User: How does a nanobody cover a patch where exposed hydrophobic side chains lie among polar groups that need water or a hydrogen-bond partner? The target is ferrous iron transport protein A from Dubosiella newyorkensis.

Target sequence: MPLSFCKVDVVYPIEKITGKDSMRTHLRNLGIVEGESIVIKNAIQKNLIVEIKGIRIALDATLAQRIMVGKEIQ

Starting nanobody: QLQLVESGGGLVQAGGSLRLSCTASGSTDRMGWFRQGPGKEREFVAYISVASGSTYYADSVKGRFTISRDNAKNTLYLQMNSLKSEDTAVYYCAANEGGRILNPVWGKGTRVTVSS

Predicted starting complex, target first:
Amino acid sequence: MPLSFCKVDVVYPIEKITGKDSMRTHLRNLGIVEGESIVIKNAIQKNLIVEIKGIRIALDATLAQRIMVGKEIQ
Amino acid sequence: QLQLVESGGGLVQAGGSLRLSCTASGSTDRMGWFRQGPGKEREFVAYISVASGSTYYADSVKGRFTISRDNAKNTLYLQMNSLKSEDTAVYYCAANEGGRILNPVWGKGTRVTVSS
């Protein structure tokens, strides 16, 4: 399921990061990798504010569309 | 308020094909198909970004289903080929309203039944 369809303040496991280009590498450097947990905290303008390992990160739509999650945890 | 209307569901034999449509009443961005089979939770089927045209499919449908969009008609399609009994479900269209990145709108669904 794409990240933009997820509920706010719900924990999801990252199942897949799409593409093999520089954007995939950029997400990895931010700690956004398959198997990690992600939480959406808010949307500000066209950015998602997510939390990964207790750190909040702003993702634009181009980065966010690369993130596919599984069933919610809890 | 954005409204989504699915159509094209019906009864089809296993191995057959069916094309679903979803017409949006307003500006949309990210669009996708979900489905809910009997006694199952709703599951993701396919996704398309309106802006980039990028697509993503659930593993269970990859190679058999194709998501596409007609921007002029503001209509999302799901071409379903090589249908299996496991594909029996109510199919839902989902979309983000234009300018929003969260809280998608859902259609009422269209029923697909695959008989053996």
């Amino acid at each position: 399921m794409p990240l933009s369809f997820c509920k706010v303040d719900v924990v999801y496991p990252i199942e897949k990061i799409t593409g093999k280009d520089s954007m995939r590498t950029h997400l990895r450097n931010l700690g956004i990798v398959e198997g990690e947990s992600i939480v959406i905290k808010n949307a500000i303008q066209k950015n998602l504010i997510v939390e990964i390992k207790g750190i909040r990160i702003a993702l634009d739509a181009t980065l966010a569309q690369r993130i596919m999650v599984g069933k919610e945890i809890q | 308020q954005l409204q989504l209307v699915e159509s094209g569901g019906g009864l089809v034999q296993a191995g057959g094909s069916l094309r679903l449509s979803c017409t949006a009443s307003g500006s949309t961005d990210r669009m996708g198909w979900f489905r809910q089979g009997p006694g199952k939770e709703r599951e993701f089927v396919a996704y398309i970004s309106v802006a980039s045209g990028s697509t993503y499919y659930a593993d269970s449908v990859k190679g058999r289903f194709t998501i596409s969009r007609d921007n002029a008609k503001n209509t999302l399609y799901l071409q379903m080929n090589s249908l299996k009994s496991e594909d029996t479900a109510v199919y839902y269209c989902a979309a983000n309203e234009g300018g929003r990145i969260l809280n998608p709108v859902w259609g009422k669904g269209t029923r697909v039944t695959v008989s053996s």

Reply: It has to bury the oily surface while leaving the polar groups satisfied. The site includes target F5 and Q65 in helices, L48 and M68 in strands, and M1 and P2 in a loop. Numbering is sequential along each chain, with no antibody scheme. Every structure and binding verdict here comes from computation rather than experiment. Each candidate is compared with the parent, the best design so far.

User: What does G32L do?

Reply: Computed binding goes down. Binder G32 only grazes target F5, and the leucine candidate has no reliably predicted placement, so contacts cannot explain the loss. Glycine stays.

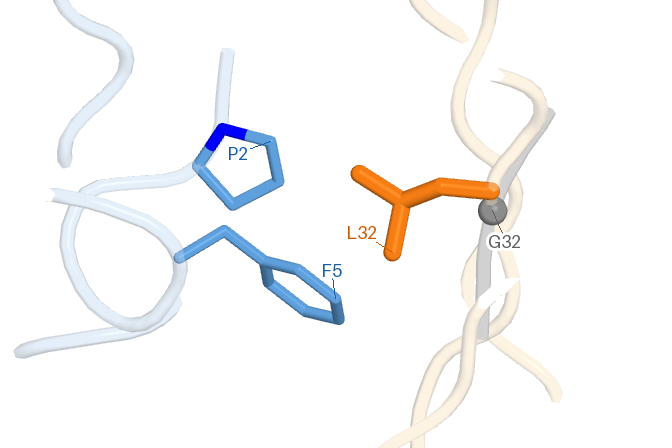
G32L near target P2 and F5, with the old side chain in gray, the new one in orange and target residues in blue. Only one of the repeated predictions is pictured each time, with dashes for its possible hydrogen bonds; a bond that most other predictions lack is treated as absent in the text.

User: What about R30E?

Reply: Computed binding goes up sharply, and this candidate becomes the parent. The arginine rests against target F5. Glutamate keeps that contact, reaches target Q65 and hydrogen-bonds to target S4, which binder I101 now also touches. A shorter side chain that accepts hydrogen bonds probably suits the serine better.

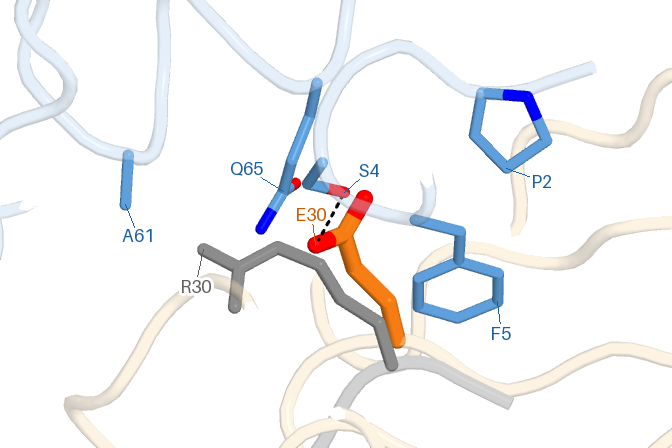
R30E with target S4, F5 and Q65.

User: And A94V?

Reply: Computed binding holds about level, so alanine stays. Valine turns a glancing contact with target F5 into a fuller one. Binder Y47 also meets F5, binder I101 meets target K46, and the hydrogen bond from binder N96 shifts to the backbone of target S4. The added contact brings no clear benefit.

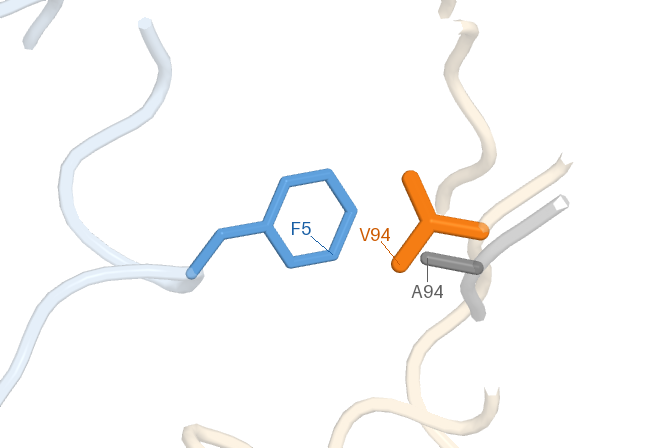
A94V beside target F5.

User: How does N96I fare?

Reply: Computed binding goes up, and I96 joins E30 in the parent. Asparagine hydrogen-bonds to target S4 and touches F5, whereas isoleucine lies against both. Binder I101 trades its packing against S4 for a backbone hydrogen bond, and binder Y47 and A94 close in on F5. The likely gain is better hydrophobic cover for the ring while the serine still has polar partners.

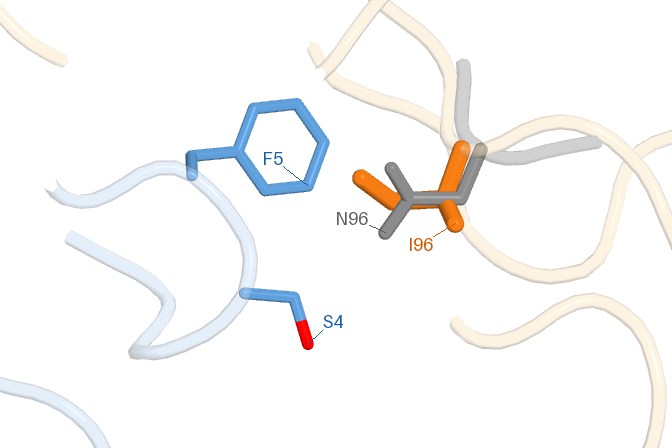
N96I with target S4 and F5.

User: What happens with S49N?

Reply: Computed binding is essentially unchanged. Serine and asparagine each hydrogen-bond to target Q65, so they appear to do the same job. The parent keeps serine.

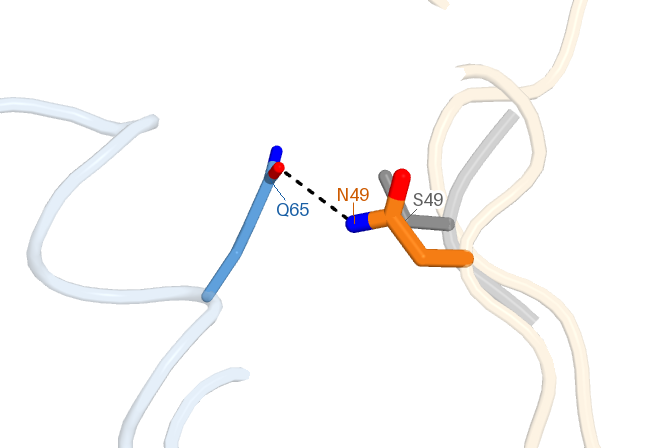
S49N beside target Q65.

User: What about E30G+S49N+I96N?

Reply: Computed binding goes down steeply, and the parent stands. Glycine gives up glutamate's hydrogen bond to target S4 and its contact with Q65, and hardly reaches F5. Binder N49 still bonds to Q65. Binder N96 bonds to S4 again, while binder I101 loses its backbone bond there and binder F44 leaves target P2. Since S49N alone is neutral, the edits at 30 and 96 are the likely cause.

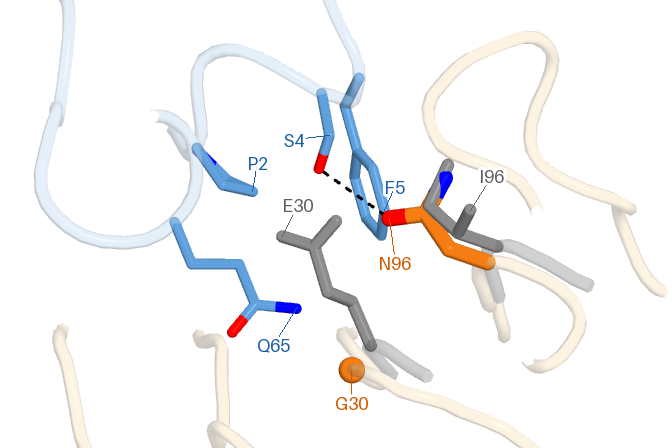
I96N+E30G with target P2, S4, F5 and Q65.

User: And Y47K+I96Y+R100S?

Reply: Computed binding goes down by a wide margin, so none is kept. Lysine at 47 retains target P2 and M68 and bonds to the backbone of Q65, but loses F5. Tyrosine at 96 touches target S4 and F5 and hydrogen-bonds to the serine. Position 100 has no lasting contact either way. Other contacts rearrange, with losses including binder F34 against target M1 and the bond from binder Y56 to target E15. Disturbed packing around F5 is plausible, but no edit is isolated.

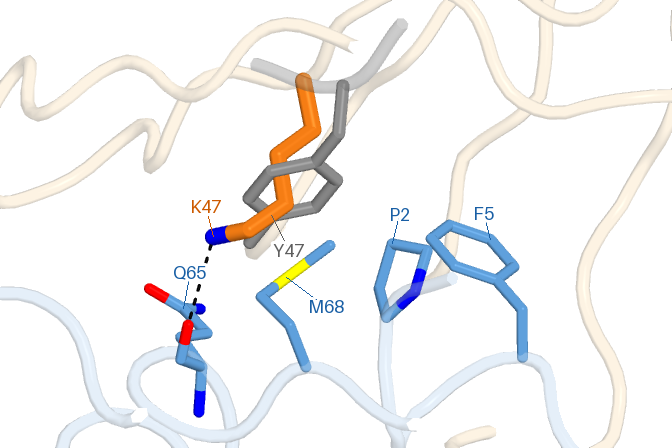
Y47K with target P2, F5, Q65 and M68.

User: What does Y56E+G99R+L102Y give?

Reply: Computed binding goes down, and the parent is retained. Glutamate at 56 exchanges tyrosine's hydrogen bond to target E15 for a salt bridge with K16. Tyrosine at 102 keeps leucine's contacts and adds hydrogen bonds to the backbone of target C6 and V8. Arginine at 99, however, brings a positive charge close to target K46, and binder I101 loses its backbone bond. Repulsion may outweigh the gains, though the edits cannot be judged separately.

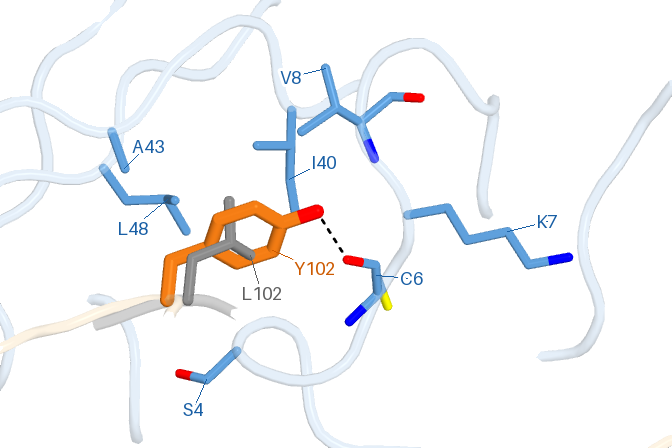
L102Y with target S4, C6, V8, I40, A43 and L48.

User: How about P104F?

Reply: Computed binding goes down a long way, so proline stays. Both residues touch target F5, and the backbone bond between binder I101 and target S4 disappears. Proline's compact, rigid ring may hold this binder loop in a shape that phenylalanine cannot.

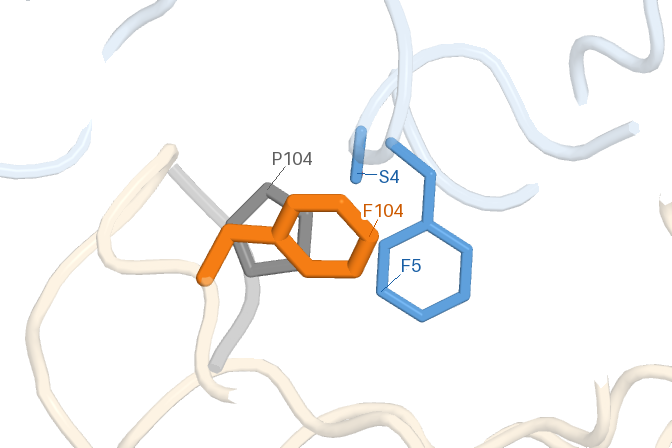
P104F with target S4 and F5.

User: What comes of I101W?

Reply: With tryptophan, computed binding goes down. Isoleucine sits against target K46, N47, L48 and A61. The larger ring adds contact with target S4 and A43 but loses N47 and the backbone bond to S4, while binder Y56 loses its bond to target E15. The spot seems better suited to a smaller aliphatic side chain, and the parent keeps isoleucine.

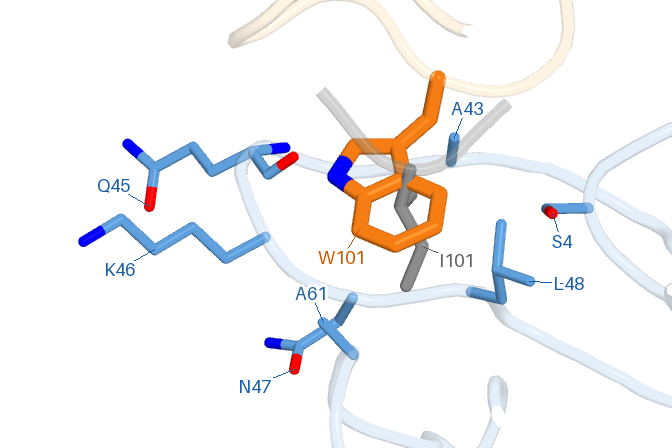
I101W with target S4, A43, K46, N47, L48 and A61.

User: And S54D?

Reply: Computed binding stays about where it is. Neither serine nor aspartate makes a consistent contact with the target, and the edit is dropped.

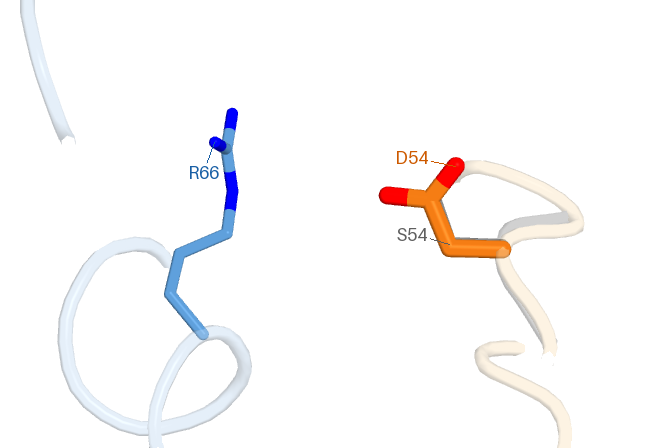
S54D with target R66.

User: What does I96Q do?

Reply: Computed binding goes down, so isoleucine remains. Glutamine still touches target F5, but replaces packing against S4 with a hydrogen bond to its backbone. Binder I101 loses its own backbone bond to S4 and its contact with target N47. Both amides tried at 96 trail isoleucine, which suggests that branched hydrophobic bulk is worth more here than a side-chain hydrogen bond.

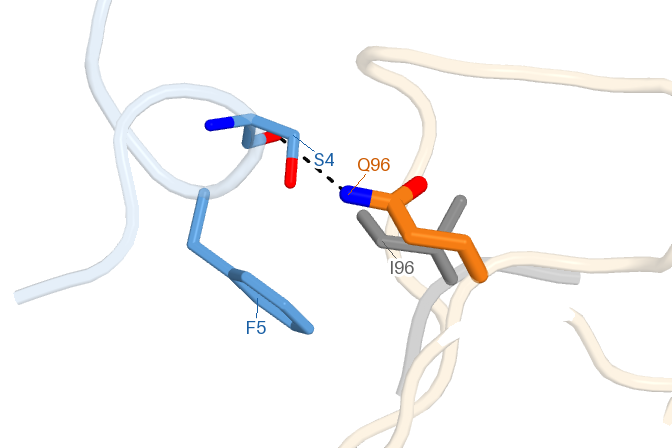
I96Q with target S4 and F5.

User: What about A95L?

Reply: Computed binding goes down heavily, and alanine is kept. Either residue only brushes target F5, yet with leucine binder E30 loses that ring, and binder I101 loses target N47 and its bond to S4. The extra bulk probably displaces neighbouring parts of the binder.

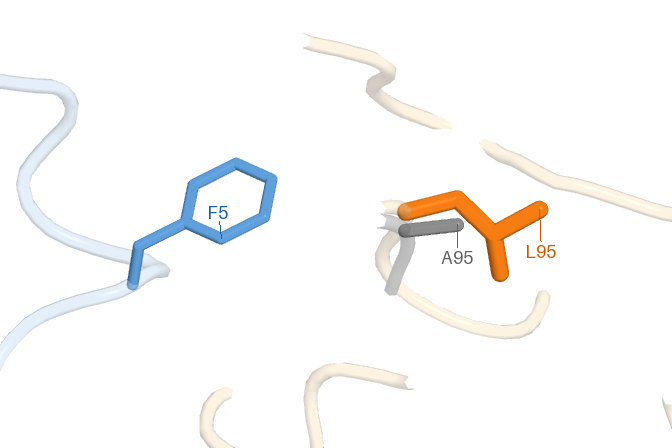
A95L near target F5.

User: How does S52T fare?

Reply: There is no real change in computed binding. Neither side chain holds a contact with the target, so the added methyl group presumably has little to act on. Serine stays.

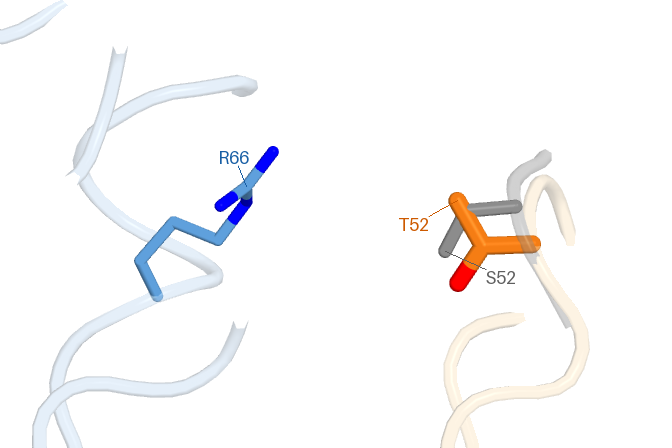
S52T with target R66.

User: And S49K+S52E+G99D?

Reply: Computed binding goes down sharply, leaving the parent in place. Lysine at 49 replaces serine's bond to target Q65 with bonds to that residue's backbone and to target T18. Binder E52 finds no steady partner, and binder D99 merely skims target Q45 and K46. Binder I101 again loses target N47 and its bond to S4. The contacts do not show which new charge is costly.

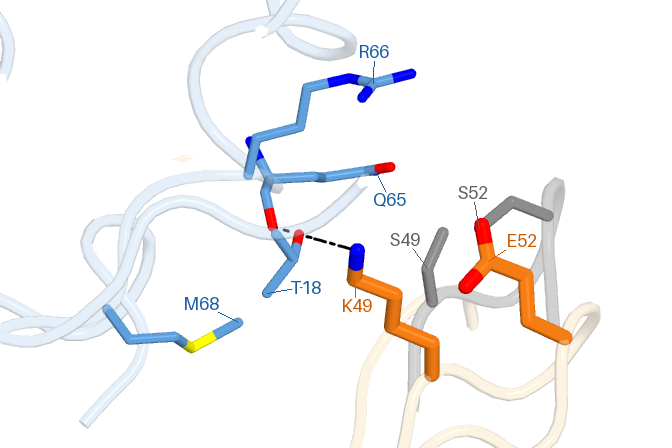
S49K+S52E with target T18, Q65, R66 and M68.

User: What happens with S49N+I101L+L102I?

Reply: Computed binding goes up, and this candidate becomes the parent. Binder N49 keeps the hydrogen bond to target Q65. Leucine at 101 keeps target K46, N47, L48 and A61 but lacks the backbone bond to S4, so that bond is evidently dispensable. Isoleucine at 102 keeps target S4, A43 and L48 while losing I40. These contacts do not explain the gain. Because S49N alone is neutral, a better fit at 101 and 102 is a reasonable guess, though neither edit is tested alone.

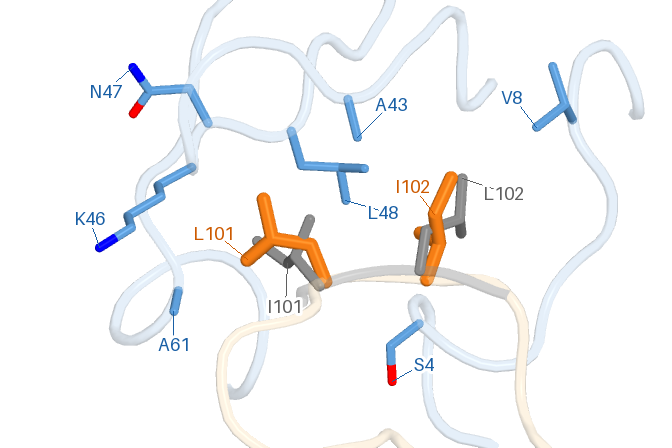
I101L+L102I with target S4, A43, K46, N47, L48 and A61.

User: Which design is best overall?

Reply: It is R30E+S49N+N96I+I101L+L102I. Its computed binding is far above that of the start, and its interface is predicted with confidence.

Final sequence: QLQLVESGGGLVQAGGSLRLSCTASGSTDEMGWFRQGPGKEREFVAYINVASGSTYYADSVKGRFTISRDNAKNTLYLQMNSLKSEDTAVYYCAAIEGGRLINPVWGKGTRVTVSS

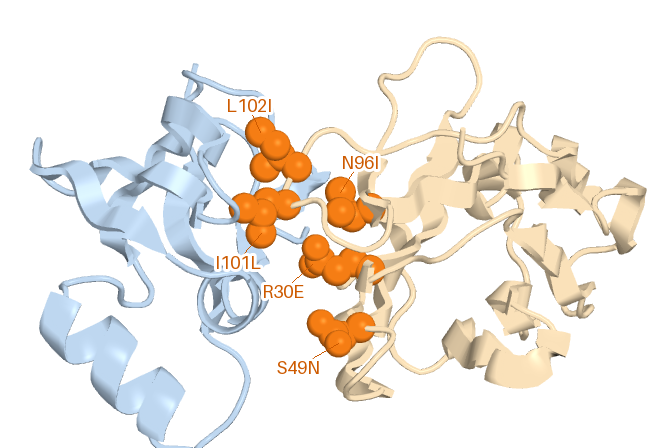
The whole final complex, with the target in pale blue, the binder in pale orange and side chains that differ from the start as orange spheres.

User: So what does this target want from a binder?

Reply: The predictions favor a close hydrophobic collar around target F5, formed by binder F34, A94, I96 and P104, with isoleucine preferred over an amide at 96. They also favor medium-sized aliphatic residues at binder 101 and 102 over target A43, L48 and A61. The aromatic binder residues F44, Y47 and Y56 cover target M1, P2 and M68 between them, although none is edited alone.

At the polar groups, the favored partners are glutamate at binder 30 for target S4, and asparagine or serine at binder 49 for target Q65. Binder Y56 also supplies a hydrogen bond to target E15. The single edits at binder 52 and 54 make little difference.

The predictions argue against bulky replacements at binder 32, 95 and 104, and against tryptophan at 101. More tentatively, since these edits come only in groups, they disfavor glycine at 30 and new charges at 47, 49, 56 and 99. Extra contacts alone do not ensure stronger predicted binding, and a side chain seems to help most when it fits without unsettling its neighbours.